Minibinder design against a Microbacterium FHA domain-containing protein

The site on this FHA domain-containing protein from Microbacterium poses a mixed chemical problem. An exposed β-strand offers backbone groups that need hydrogen-bond partners, while the side chains along it range from a charged arginine through small aliphatic residues to a tyrosine. A binder has to match all of these with one surface.

Target sequence: MTIRSLPPAAPVSLGAGARVLAVLTWDDGSRIAVYGPALCGRNPAAEWGLASIPVRDETLSLSRTHFEIGGDAAGAWIADRHSMNGTVLVRDGGRHPLVAGLPTTLRAGDRLELGDRTAVVGIGS

Starting binder, 66 residues: MSEELMRELMEVAQRYARYGFVMLHEDSATGKFVLIVAKPGPELKPIAYEVESREQAERVLREFFQ

This is the structural model for those sequences.
């Protein structure tokens, strides 16, 4: 996986406990610990204040910019970025397609389905 | 090898995340750990550093953010 240039950080509390927002464990075993807001996809757009998390997508099932992950006082959240195939959150045995542009709070153990890729969410202490 | 190092690197990254962008990536295909860092400001220039130890990660982050 090729490391890409990162956009500048949005004004977020970089010193608010300095905790990890989420750890995404992908279906191939790769892990990404995210400490600030980020865009995720096959080849994410460069946007001011957002990190870019490229995801391997050999079947071309993900959008270039697929979802955004961020954090607030309630914890980490995810928002679909109008992806072609959508983002589905699997929680407690239920499948919840995300509404594009609407943040949804993440919980530890959530599974994200995006095209042919999946990731399990870990939430930092 | 990867679980203990991941934990150690996450602890180091957490200490430095207050100074700017920090992200930690473990690539399962290569087994490599990469720190992606950038200073806050109008001109973002992120830099990726491959790291193999807590000591190396501490040195990289200290130098980048000082």

All structures and binding effects described here are computed, and none is measured.

In the starting model, the binder's first strand pairs with the target's, L24 bonding to the backbone of target A33 and E26 to that of target R31. The binder's first helix lies alongside, reaching from target R31 to target Y35, and its loop residue S28 hydrogen-bonds to target D28 and S30. Every mutation is in the binder, and each design is made from and compared with the incumbent, the best design up to that point.

Design 1. A13Y + I36K changes a helix alanine that rests against target Y35 and a second-strand isoleucine with no steady target contact. The calculation strongly disfavors the pair. No reliable bound arrangement emerges, so new contacts cannot be read. Tyrosine may be too large for the space beside target Y35, or lysine may disturb the binder's own packing.

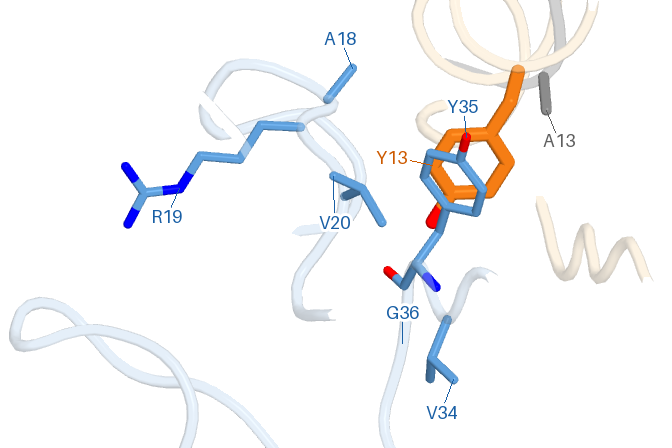
A13Y, laid onto the earlier pose, near target V20, V34 and Y35, with the old side chain gray, the new one orange and target residues blue. The close-ups each come from a single predicted structure, whose polar contacts are dashed; some don't hold up in repeat predictions, and the text doesn't count them.

Design 2. E26R + P46Y replaces the strand glutamate that pairs with target R31 through both backbone and salt bridge, along with a loop proline that makes no lasting contact. Predicted binding is greatly reduced, and the model cannot place the binder with confidence. Arginine facing target R31 plausibly turns attraction into repulsion, although losing the proline's constraint on the loop could also contribute.

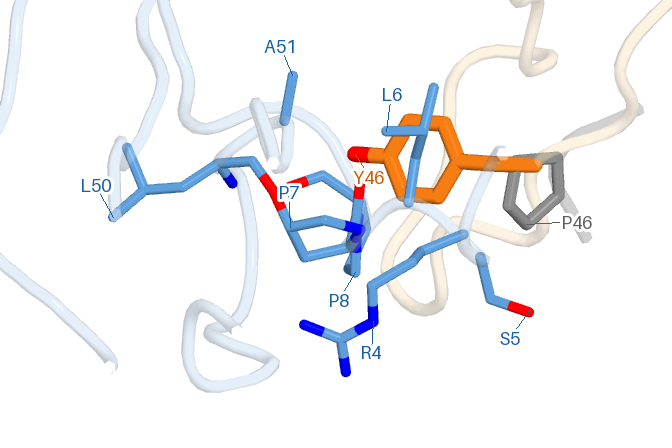
P46Y, laid onto the earlier pose, near target residues R4 to P8, L50 and A51.

Design 3. V22I + D27N alters two first-strand residues that only graze the target, at Y35 and S30 respectively. The design scores about level with the incumbent and is not kept. Binder I22 lies against target Y35 and forms a backbone hydrogen bond with it, while N27 stays marginal. Binder M23 shifts from target I32 toward A51 and S52. These rearrangements bring no net predicted gain.

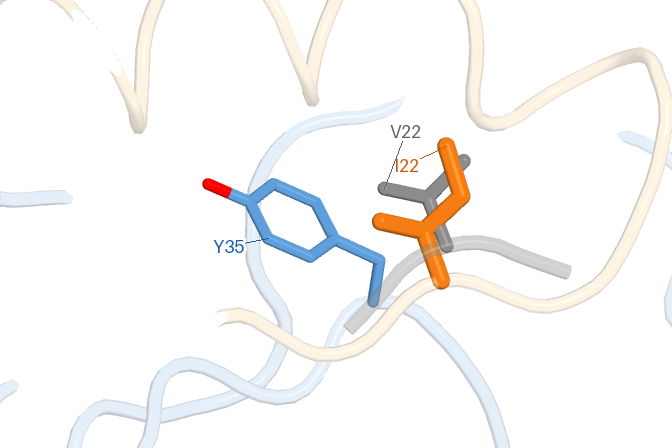
V22I beside target Y35.

Design 4. A13R changes only the helix alanine that touches target Y35. It scores far below the incumbent, with no dependable docked structure. Both large residues tried here accompany a severe loss, and arginine causes one unaided. The likely reason is that the helix approaches target Y35 too closely to admit a long side chain.

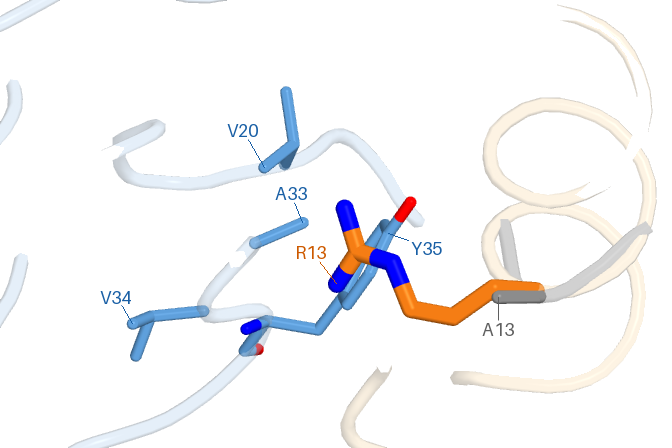
A13R, laid onto the earlier pose, near target V20, A33, V34 and Y35.

Design 5. E3L substitutes leucine for the glutamate near the start of the helix, which forms a salt bridge with target R31. Predicted affinity is lower, and the binder's placement becomes uncertain. Leucine suits a helix but cannot complement a positive charge, so the missing salt bridge is the probable cause.

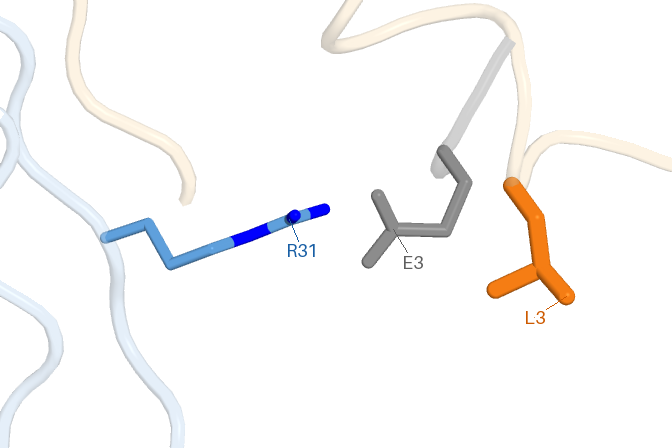
E3L next to target R31.

Design 6. V34L + A48G changes residues in the binder's second and third strands, neither in steady contact with the target. Predicted binding is essentially unchanged, and the incumbent stays. The new residues also remain clear of the target, which probably explains the indifference.

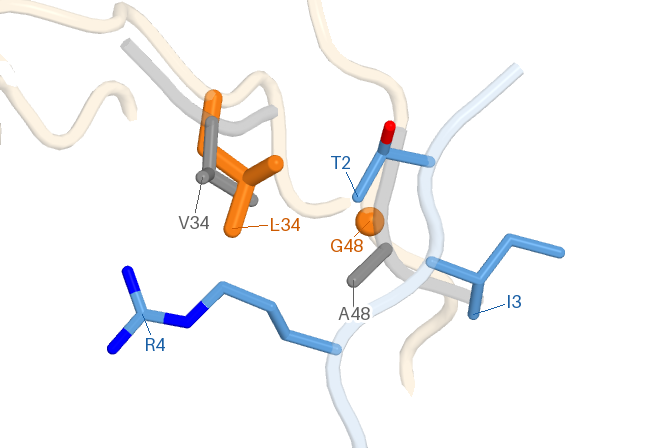
V34L and A48G, with target T2, I3 and R4.

Design 7. M6W puts tryptophan in place of a helix methionine that leans on target R31. The calculation favors it, and it becomes the incumbent. Binder W6 keeps that contact and extends over target V23, I32 and A33, while binder M23 trades target I32 for A51. The broad indole ring probably covers this nonpolar patch and the arginine's aliphatic stem better than a thin methionine chain can.

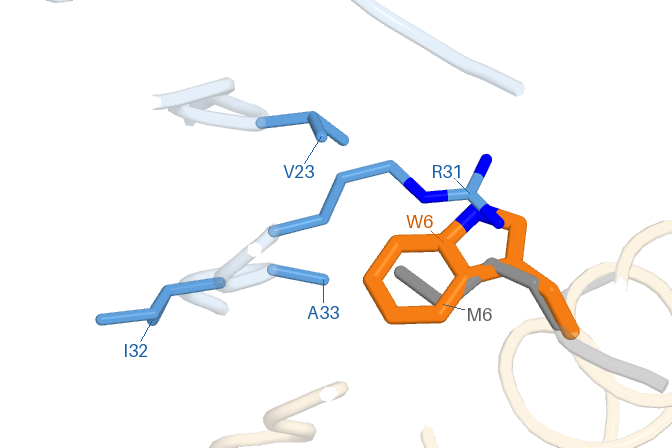
M6W against target V23, R31, I32 and A33.

Design 8. Q14E adds a negative charge at a helix position touching target A18, R19 and Y35. The calculation finds little difference, so the mutation is not adopted. Glutamate touches the same residues and forms no salt bridge with target R19. Similar shape apparently matters more here than charge.

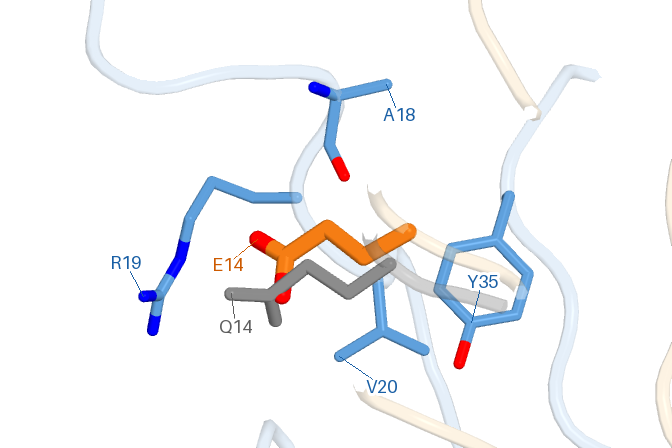
Q14E among target A18, R19, V20 and Y35.

Design 9. S28G removes a loop side chain from a residue that hydrogen-bonds to target D28 and S30 and touches G29. Predicted affinity holds about steady, and the incumbent keeps serine. Glycine retains only the backbone bond to target S30. The lost bonds may be worth little because water can satisfy the same groups.

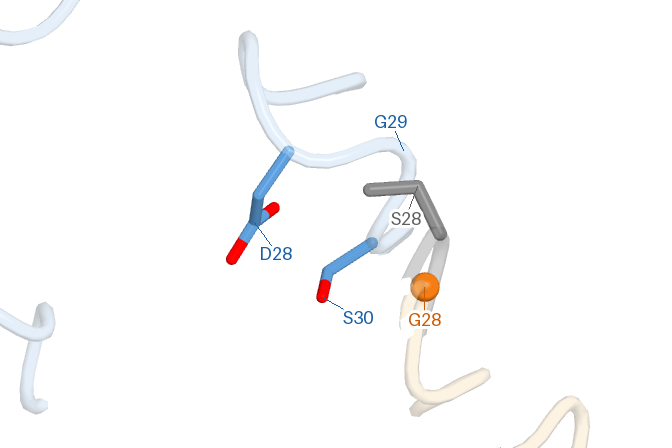
S28G beside target D28, G29 and S30.

Design 10. S2D + E3L changes a serine that brushes target R31 and the glutamate that forms a salt bridge with it. The result is inferior by the score. Binder D2 makes no steady contact, and L3 only skims target R31. Consistent with design 5, the acid seems to be needed at position 3, and placing one next door does not replace it.

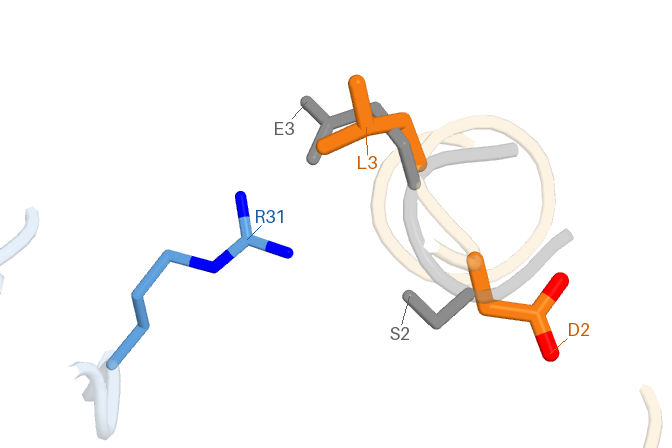
S2D and E3L near target R31.

Design 11. A29R + L44M changes two loop residues, an alanine just within reach of target R56 and a leucine resting on target G49 and L50. Predicted binding is improved, and both mutations are carried forward. Binder M44 keeps the leucine's partners, while R29 puts a positive charge close to target R56, which would ordinarily be a liability. Binder F21 leaves target G49 and gains V34, G36 and A38, and binder M23 loses target A51. The reseated phenylalanine may account for the gain, but neither mutation can be credited alone.

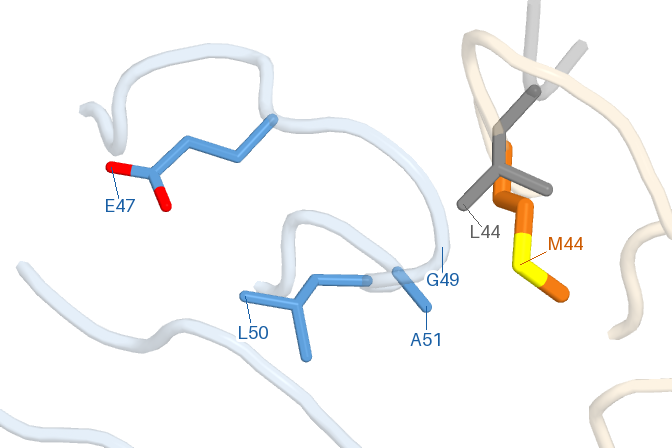
L44M near target E47, G49, L50 and A51.

Design 12. R18Y + P42R replaces a helix arginine that grazes target A18 and a loop proline lying against target W48. This design scores below the incumbent. Binder Y18 makes only glancing contact with target A16, and R42 still meets target W48. Elsewhere, binder F21, V22 and P46 lose contact with target V34, Y35 and I53 respectively. That looser packing may explain the decline, though which mutation causes it is unresolved.

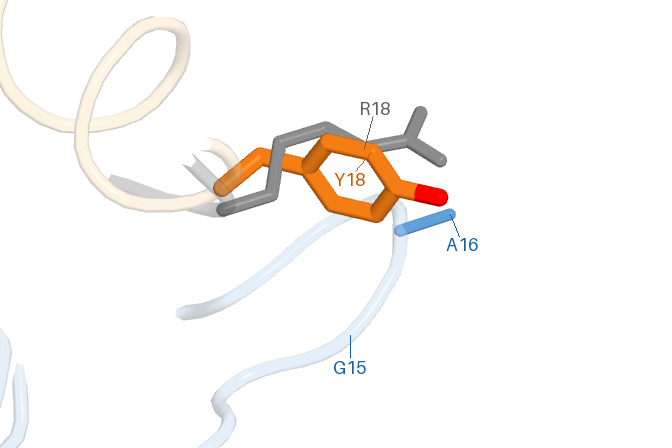
R18Y near target G15 and A16.

Design 13. Q14E + M23A changes the helix glutamine now touching target A18 and Y35, and the strand methionine touching target I32, V34 and I53. Predicted affinity is much higher, and the design becomes the incumbent. Binder E14 adds contact with target R19, while A23 touches only target I32. Binder M10 also loses target A33, and P46 loses target I53. Because Q14E alone was neutral on an earlier background, M23A is the likelier source of the gain. The contacts do not explain it, but a small side chain may let the paired strands settle together with less strain.

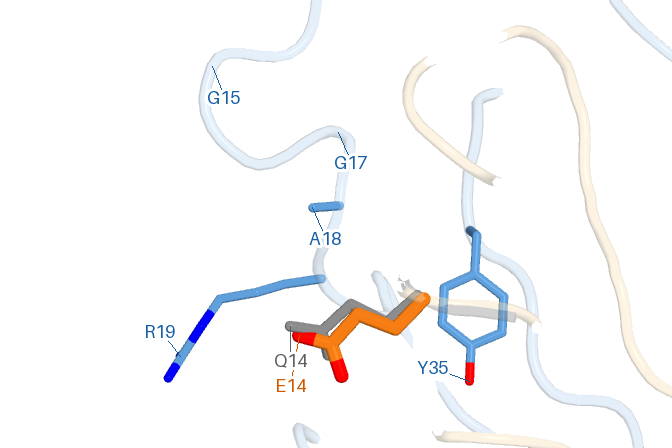
Q14E near target G17, A18, R19 and Y35.

Design 14. S28G + A48F removes the serine that bonds to target D28 and S30 and enlarges a third-strand alanine with no steady contact. The design is neither favored nor disfavored, and is set aside. Glycine again keeps just the backbone bond to target S30, while binder F48 reaches target P54. The serine again looks dispensable, and the new peripheral contact brings no evident benefit.

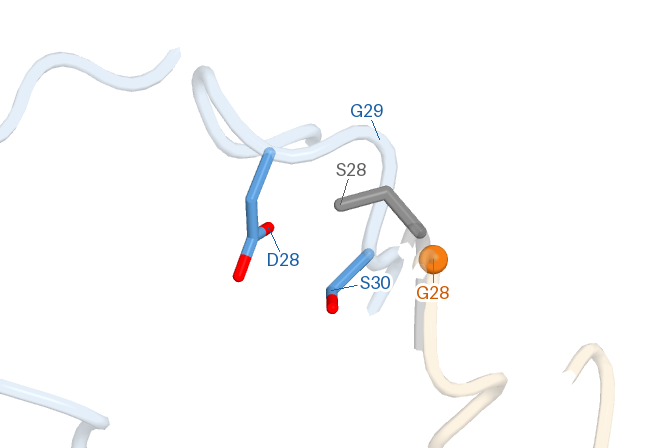
S28G alongside target D28, G29 and S30.

Design 15. E14Q + R29K restores glutamine at the position touching target A18, R19 and Y35, and replaces the arginine near target R56. It scores much the same as the incumbent, which is retained. Binder Q14 touches target R19 and Y35, and K29 sits at the fringe of target E58, no longer close to R56. Since the advantage of design 13 survives without glutamate, the case for M23A grows stronger.

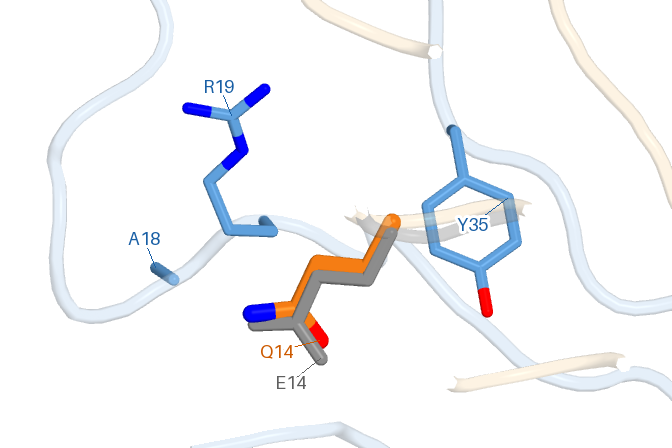
E14Q beside target A18, R19 and Y35.

Design 16. A17T + E26F changes a helix alanine on target Y35 and the strand glutamate paired with target R31. Predicted binding is about unchanged, and neither mutation is kept. Binder T17 stays on target Y35 and adds a hydrogen bond to the backbone of target A18. Binder F26 loses the salt bridge but preserves the backbone bond, and binder M44 gains a backbone bond with target S52. Either the new bonds compensate or this salt bridge contributes little, so the loss in design 2 probably involves more than removing the acid.

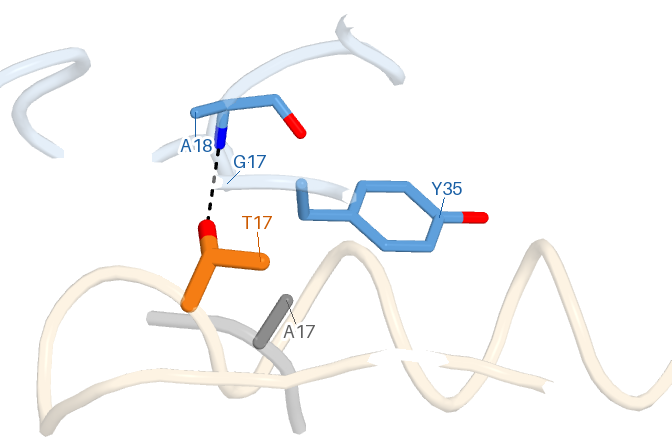
A17T near target G17, A18 and Y35.

Design 17. P42M + M44L changes the loop proline on target W48 and the methionine on target G49 and L50. The calculation shows no clear preference, and the incumbent stands. Binder M42 loses steady contact, L44 moves to target A46, E47 and W48, and binder E43 picks up target G49 and A51. This loop seems able to adopt different arrangements of similar value.

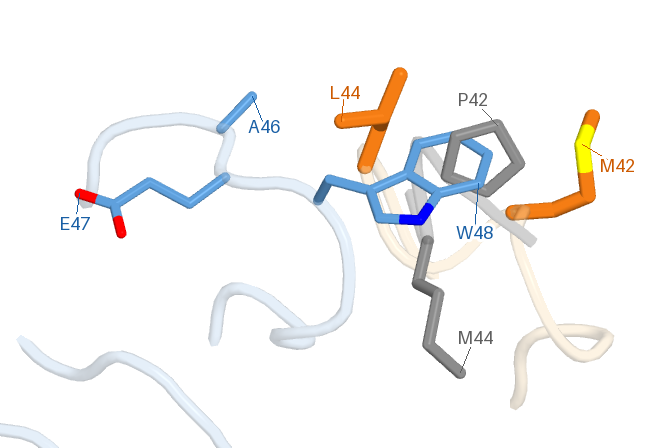
P42M and M44L with target A46, E47 and W48, the old binder laid onto the new pose.

The best design overall is design 13, which carries M6W + Q14E + M23A + A29R + L44M. Its predicted affinity is far higher than that of the starting binder, and its interface is modelled with confidence.

Final sequence: MSEELWRELMEVAERYARYGFVALHEDSRTGKFVLIVAKPGPEMKPIAYEVESREQAERVLREFFQ

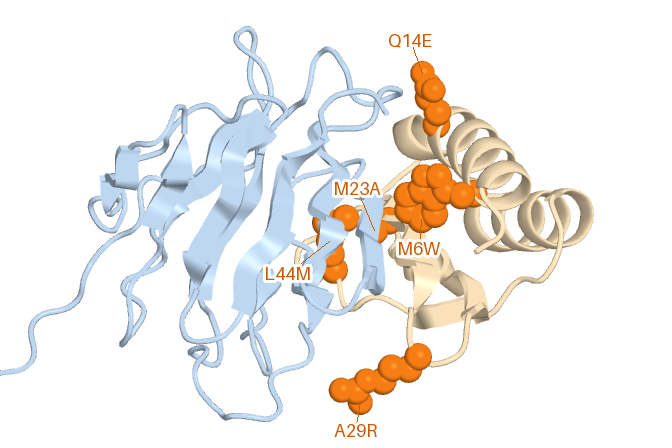
The final complex, with the target pale blue, the binder pale orange and side chains that differ from the start as orange spheres.

The predictions favor a binder whose strand residues 22, 24 and 26 pair with the backbone of target Y35, A33 and R31. Along the helix, they favor an acid at position 3 for target R31, a broad aromatic at 6 over target R31, I32 and A33, and a small residue at 13 against target Y35. A small residue at binder position 23, facing target I32, is the likeliest source of the largest gain. Binder F21 covers the nonpolar patch around target V34, A38 and I53, though it is never varied.

The calculation is tolerant of glutamine or glutamate at binder position 14, serine or glycine at 28, and some variation in the loop near target W48. It argues against bulk at position 13, loss of the acid at 3 and, less certainly, a positive charge at 26 opposite target R31. Extra contacts at the rim bring no predicted reward in themselves, so fit along the paired strand and the helix beside it should come first.